Researcher: This site on a PTS EIIB type-3 domain-containing protein from Bacillota poses a mixed problem: a binder must satisfy the polar backbone of a glycine-rich loop while covering the aromatic rings and prolines nearby.

The target is: MIKILLCCGGGFSSSFVAERMKKEIQNLGMEDDVMIEFSPFSIAKNRFLEFDIVVCCPHLNIYVKQLVEKEDIPIPIYVLPPRMYGNMEIKEIYQDACDLIQMFQETHQNPVHFPHEDNVLRITRQCAYRHQ

The starting 65-residue minibinder is: NKILLAYFMLLDFLQMETAEELEEQKDYFLDMVDDVLEEESEEVRRRIRRIFRRIIRRVIRRRRQ

Predicted complex (target, then binder):
């Protein structure tokens, strides 16, 4: 089971998205594969070790970069492409999370991103990277 | 439903503490909202961008006092 911590600034958008994705986990029968919780980004690092990956809303990109420049973060942080964030499809996010957890074990680089996806605004895909 | 998500994104964005942070990031934020709303008509996206820009400018002005 993969444990995802979903983050936004004050938690307004991530709590909305997380509730939608929790319902989708139930509807798809994915309770044994993935769990999701939300936290405001400002307090999220207190909980990082409870989770396998942090998934951040795209408008936090600069704050994620600032965090990983100042601190050594022991789990991957993934800034979600805007169109995937808008779609709120847990199945696609889960597949990206699986791949990025493995990639983090090999590179130890944060934030994690797929090849050629350094700039979040240039990412137009709506589905998991493996489906490209 | 994605318009509601965009509104929540705006509320998160407006929680930045300083006018300088808001000013620096506002265009990036607005571009991101536009991508989230890609399924909406161009007219809807344009109207949302205009409304959000106006709100952000008003908050920046208020915090600079």
């Amino acid at each position: 089971m993969i444990k995802i911590l979903l983050c936004c600034g004050g938690g307004f958008s991530s709590s909305f998205v997380a509730e939608r994705m929790k319902k989708e986990i139930q509807n798809l029968g994915m309770e044994d594969d993935v769990m999701i919780e939300f936290s405001p980004f400002s307090i999220a690092k207190n909980r990082f070790l409870e989770f396998d990956i942090v998934v951040c809303c795209p408008h936090l990109n600069i704050y994620v970069k600032q965090l990983v420049e100042k601190e050594d973060i022991p789990i991957p942080i993934y800034v979600l492409p805007p169109r995937m964030y808008g779609n709120m499809e847990i199945k696609e996010i889960y597949q990206d999370a699986c791949d990025l957890i493995q990639m983090f074990q090999e590179t130890h680089q944060n934030p994690v991103h797929f090849p050629h996806e350094d700039n979040v605004l240039r990412i137009t895909r709506q589905c998991a990277y493996r489906h490209q | 439903n994605k318009i509601l998500l965009a509104y929540f994104m705006l509320l998160d964005f407006l929680q930045m503490e300083t006018a300088e942070e808001l000013e620096e990031q506002k265009d990036y934020f607005l571009d991101m909202v536009d991508d989230v709303l890609e399924e909406e008509s161009e007219e809807v996206r344009r109207r949302i961008r205009r409304i959000f820009r106006r709100i952000i400018r008003r908050v920046i002005r208020r915090r600079r006092q």

Modeller: All structures and outcomes here are predictions from models, untested by experiment. Each round alters the template, the best design so far. Changed positions are always the binder's, and the residues they touch are the target's.

Researcher: Take D to W at position 12 and V to R at position 36. D12 hydrogen-bonds to the backbone of G11, F12 and S13, while V36 rests on P82.

Modeller: Predicted affinity falls sharply, and no reliable pose emerges. Tryptophan probably cannot replace a carboxylate accepting backbone hydrogen bonds, though arginine may contribute.

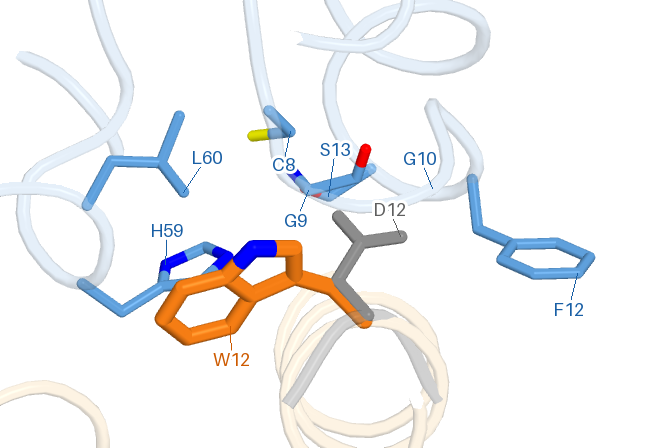
D to W at position 12, overlaid on the earlier pose near target G10 and S13, with the old side chain gray, the new orange and target residues blue. Here and below, any dashes link polar atoms that lie close in one sampled model; the description keeps to bonds found in a majority of the models.

Researcher: What about D to S at position 12 with Q to L at position 15? Q15 touches F12 and bonds to G10's backbone.

Modeller: This scores far below the template, with its placement uncertain. Serine may be too short, and leucine's side chain cannot hydrogen-bond.

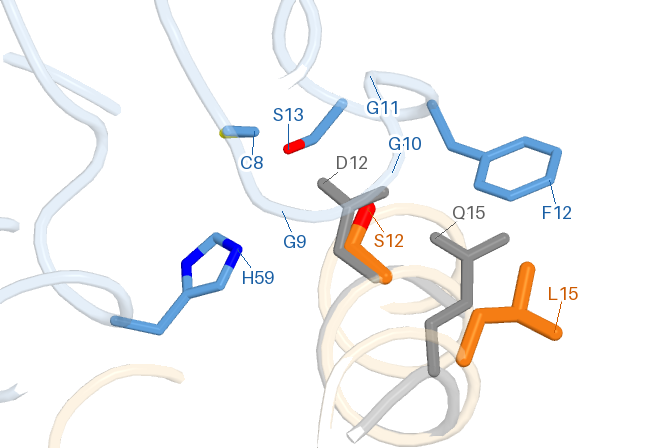
D to S at position 12 and Q to L at position 15, overlaid on the earlier pose near target G10 and F12.

Researcher: And D to H at position 12 with D to L at position 35? D35 touches P82 and salt-bridges R83.

Modeller: Predicted affinity is much lower, and the contacts cannot be trusted. Losing either carboxylate could be responsible.

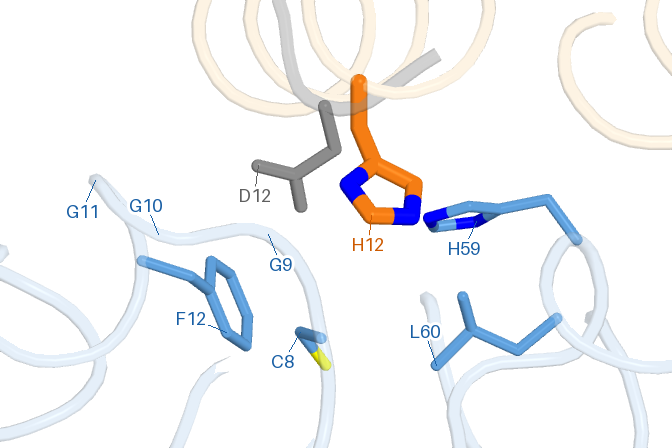
D to H at position 12, near target G10 and H59.

Researcher: Consider F to Y at position 8 and M to F at position 9. F8 lies against F12, S13 and F16, and M9 against H59 and Y85.

Modeller: Predicted affinity falls. Without a dependable pose, crowding by the larger side chains is only a guess.

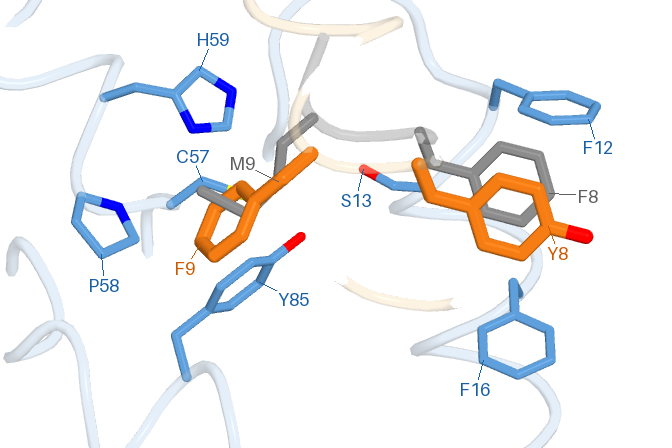
F to Y at position 8 and M to F at position 9, near target F16 and Y85.

Researcher: How about F to K at position 8 with L to V at position 4? Both old residues touch F16.

Modeller: Predicted affinity falls steeply, leaving no convincing pose. Positive charge may be unwelcome here, or valine too short.

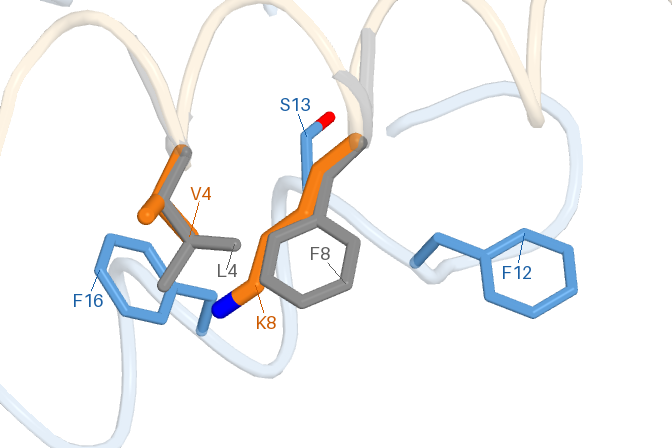
F to K at position 8 and L to V at position 4, overlaid on the earlier pose near target F12 and F16.

Researcher: Next come L to I at position 11 and E to Q at position 39. L11 touches F12, and E39 grazes N87.

Modeller: Predicted affinity is about level, so the starting design remains the template. I11 keeps F12 and Q39 skims N87 and Q126, although binder D12 and Q15 stop packing against F12. These conservative changes seem tolerated.

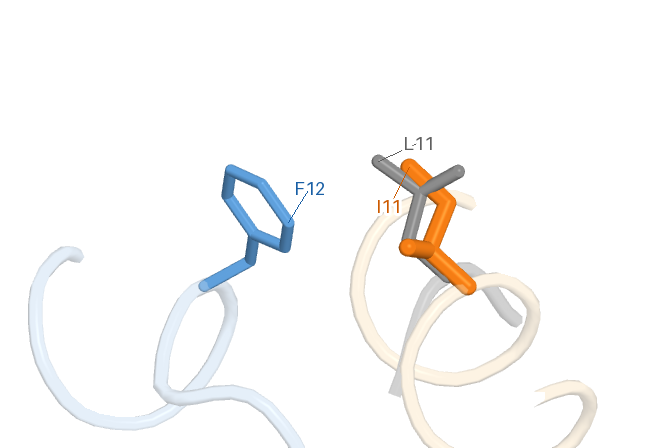
L to I at position 11, beside target F12.

Researcher: What of E to P at position 17 and M to V at position 32? E17 has no lasting contact, while M32 covers P58, H59 and P82.

Modeller: Predicted affinity rises sharply, and this becomes the template. V32 keeps P58 and P82, and P17 brushes Y63. Compact valine may fit the target's prolines better, or the new proline may stiffen the binder's loop.

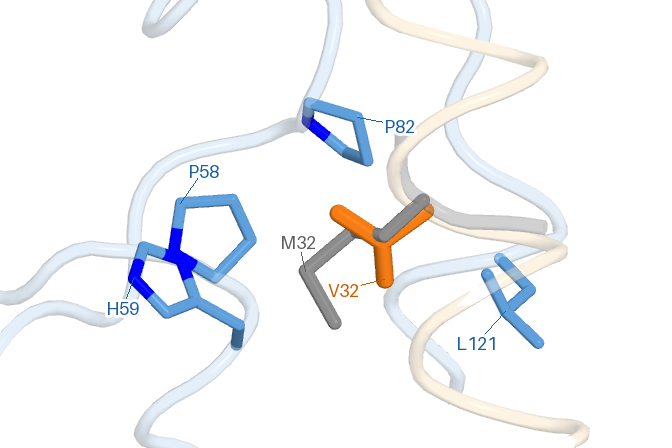
M to V at position 32, near target P58, H59 and P82.

Researcher: Now Y to W at position 28 and D to I at position 35. Y28 bonds to P58's backbone and touches P58, H59, N61 and L121; D35 pairs with R83.

Modeller: It scores below the template. W28 keeps the bond but packs against N61, V120 and L121. I35 touches P82, R83 and L121, and binder E38 takes over the salt bridge. Lost packing against P58 and H59 may be the cost.

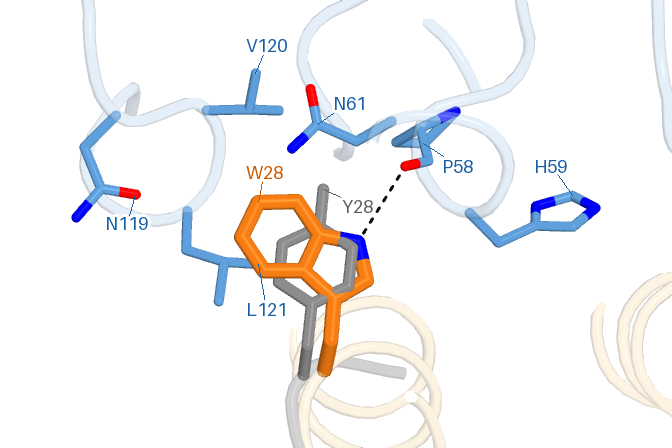
Y to W at position 28, near target P58 and V120.

Researcher: And F to D at position 8 with D to A at position 35? F8 now touches F12 and S13, and D35 meets P82 and R83.

Modeller: Predicted affinity is higher, and both changes carry forward. D8 touches S13 and A35 touches P82, while binder D12 gains a hydrogen bond to H59 and E38 bridges to R83. Negative charge may suit position 8, but neither change can be credited alone.

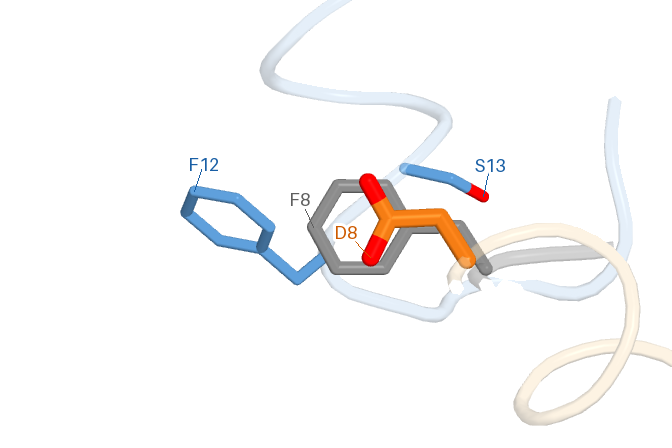
F to D at position 8, beside target F12 and S13.

Researcher: What follows M to E at position 16 and Y to D at position 28? M16 leans on Y63, and Y28 still bonds to P58.

Modeller: Predicted affinity is far lower. E16 only grazes S42, and D28 retains just L121. Acids probably cover these surfaces poorly.

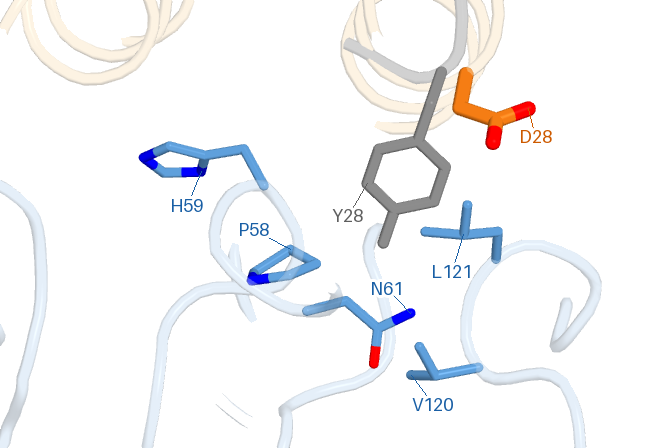
Y to D at position 28, near target P58 and L121.

Researcher: Then D to Y at position 8 and Y to W at position 28, whose old partners include S13 and P58 respectively?

Modeller: That scores far below the template. Y8 reaches F12, S13 and F16, but W28 loses P58 and H59, and binder D12 loses its bond to G9. Extra aromatic packing apparently cannot compensate.

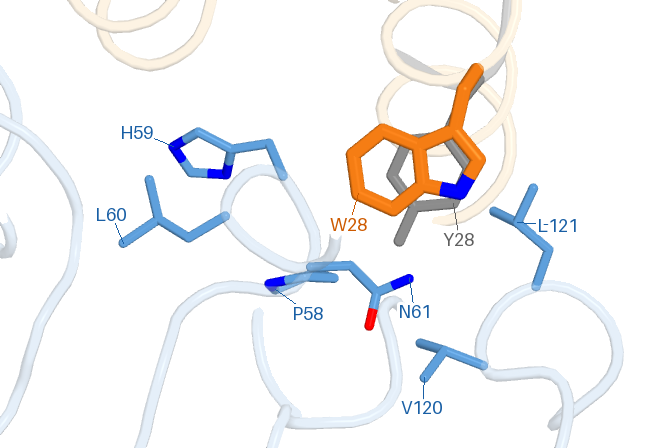
Y to W at position 28, near target P58 and N61.

Researcher: Take Y to A at position 28, beside P58 and H59, and A to L at position 35, against P82.

Modeller: Predicted affinity falls a long way. A28 scarcely reaches L121, and L35 simply keeps P82. The missing ring and hydroxyl are the likelier cause.

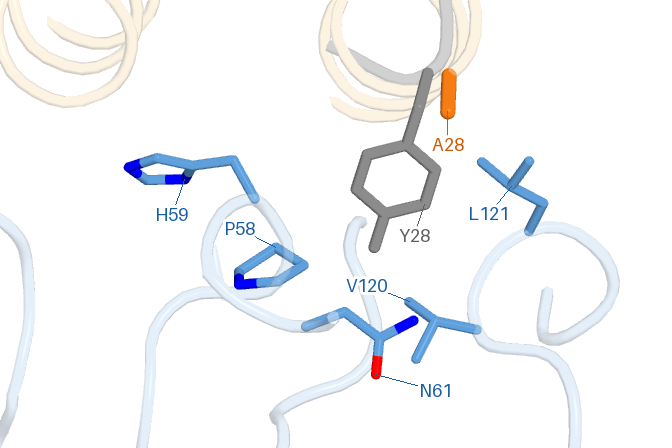
Y to A at position 28, near target P58 and L121.

Researcher: How about L to F at position 5 and A to V at position 35? L5 contacts Y85, G86 and M88, and A35 contacts P82.

Modeller: Predicted affinity is much lower. F5 keeps those partners and V35 adds R83, yet binder M9 loses packing against H59, and Y28 against P58. Added bulk may shift the helices.

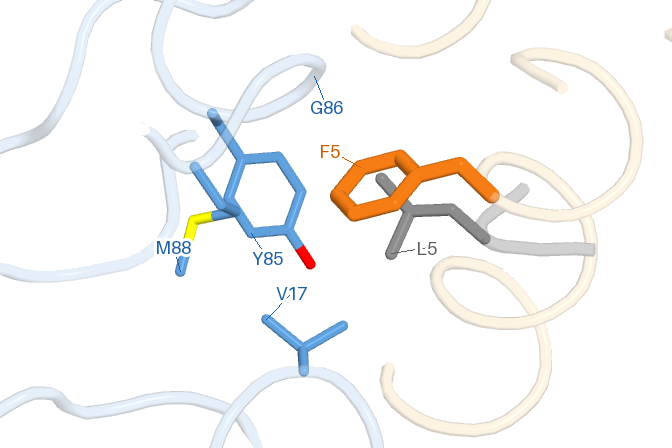
L to F at position 5, near target Y85 and M88.

Researcher: And D to Q at position 12 with Y to L at position 28? D12 now bonds to G9, G10 and H59, and Y28 to P58.

Modeller: It scores far below the template, with no credible placement. Two hydrogen-bonding anchors are probably disrupted at once.

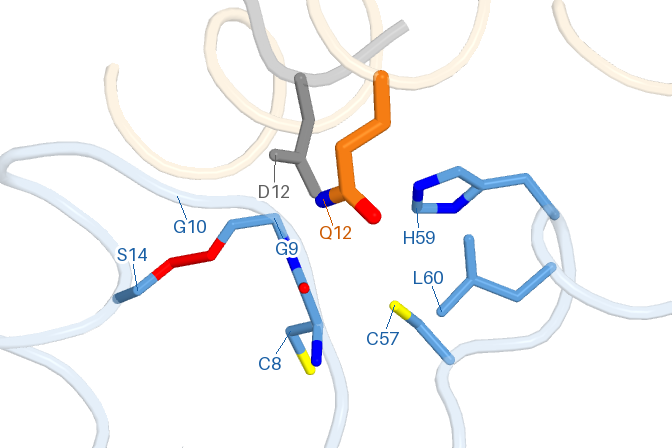
D to Q at position 12, near target G9, G10 and H59.

Researcher: Consider K to A at position 2 and E to N at position 39. K2 touches G86 and bonds to N87, while E39 skims Q126.

Modeller: Predicted affinity falls heavily. A2 makes no stable contact and N39 still skims Q126, suggesting that lysine's reach matters.

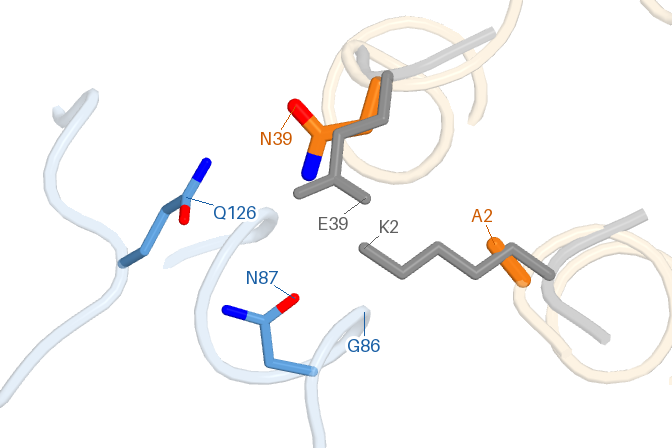
K to A at position 2 and E to N at position 39, with target G86, N87 and Q126.

Researcher: What about K to E at position 2, beside G86 and N87, with P to E at position 17, which brushes Y63?

Modeller: Predicted affinity is far lower. Neither glutamate holds a contact, and binder Y28 and V32 lose packing against P58 and P82 respectively. Losing lysine's bond or proline's rigidity could explain it.

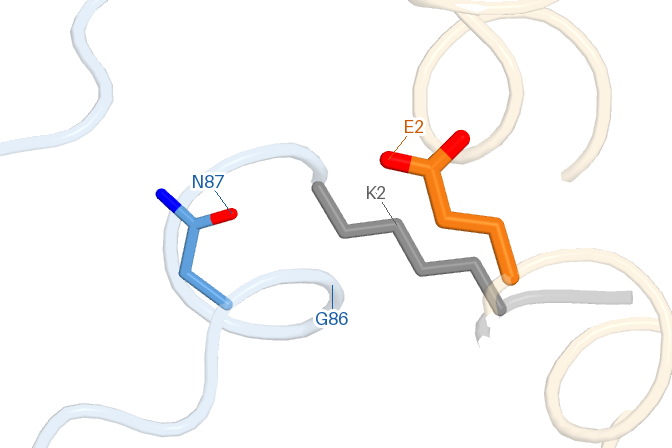
K to E at position 2, near target G86 and N87.

Researcher: Now E to L at position 21 and L to M at position 22. E21 hydrogen-bonds to Y63, and L22 has no regular partner.

Modeller: This scores above the template and replaces it. L21 lightly touches I62, Y63 and Q66, and M22 stays off the target. Binder V32 gains H59 while L5 loses M88. These contacts do not clearly explain the gain.

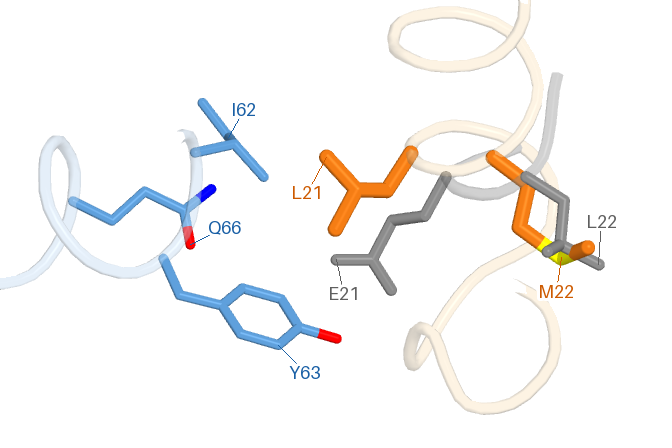
E to L at position 21 and L to M at position 22, with target I62, Y63 and Q66.

Researcher: And M to K at position 9 with E to Y at position 38? M9 touches H59 and Y85, and E38 salt-bridges R83.

Modeller: Predicted affinity falls sharply. K9 bonds to Y85's backbone but leaves H59, and Y38 bonds to Q126 while still touching R83. The new bonds probably cannot repay a partly buried charge and a lost salt bridge.

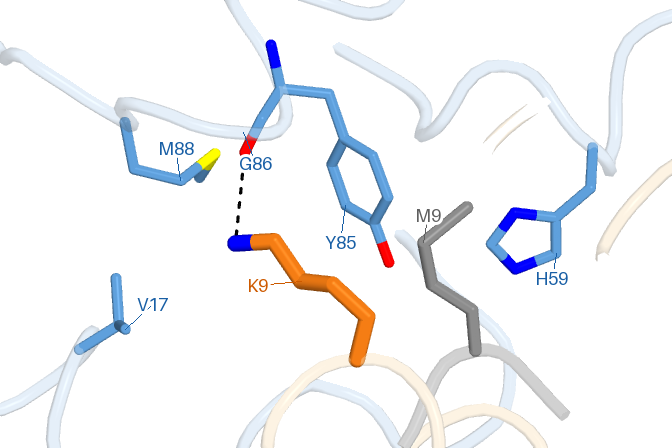
M to K at position 9, near target H59 and Y85.

Researcher: Which design is best overall?

Modeller: The one carrying D8, P17, L21, M22, V32 and A35, whose predicted affinity is far higher than the start's and whose interface is confidently modelled: NKILLAYDMLLDFLQMPTAELMEEQKDYFLDVVDAVLEEESEEVRRRIRRIFRRIIRRVIRRRRQ

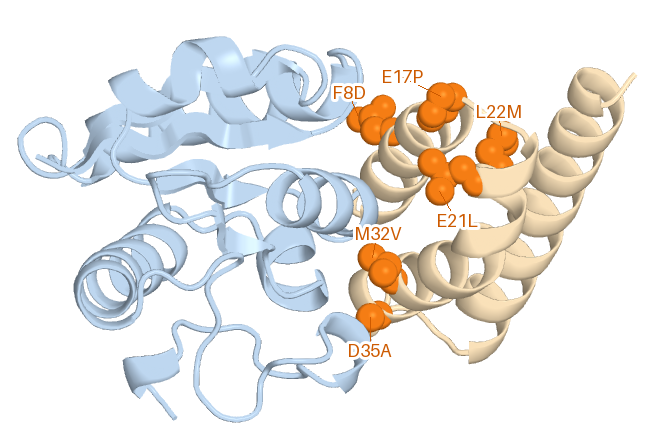
The final complex, with the target pale blue, the binder pale orange and changed side chains as orange spheres.

Researcher: What does this target want from a binder?

Modeller: Changes come in pairs, so individual roles are inferred. The predictions favor aspartate at position 12 for the target's glycine-rich loop and H59, tyrosine at 28 for P58's backbone, and lysine at 2 for N87. They favor modest nonpolar side chains around these: leucine at 5 and methionine at 9 against Y85, with valine at 32 and alanine at 35 against P82. Acids appear to suit position 8, beside S13, and position 38, beside R83, and proline suits the binder's loop at 17. They disfavor replacing binder K2, D12 or Y28, adding bulk at 5 or 35, and putting lysine at 8 or 9.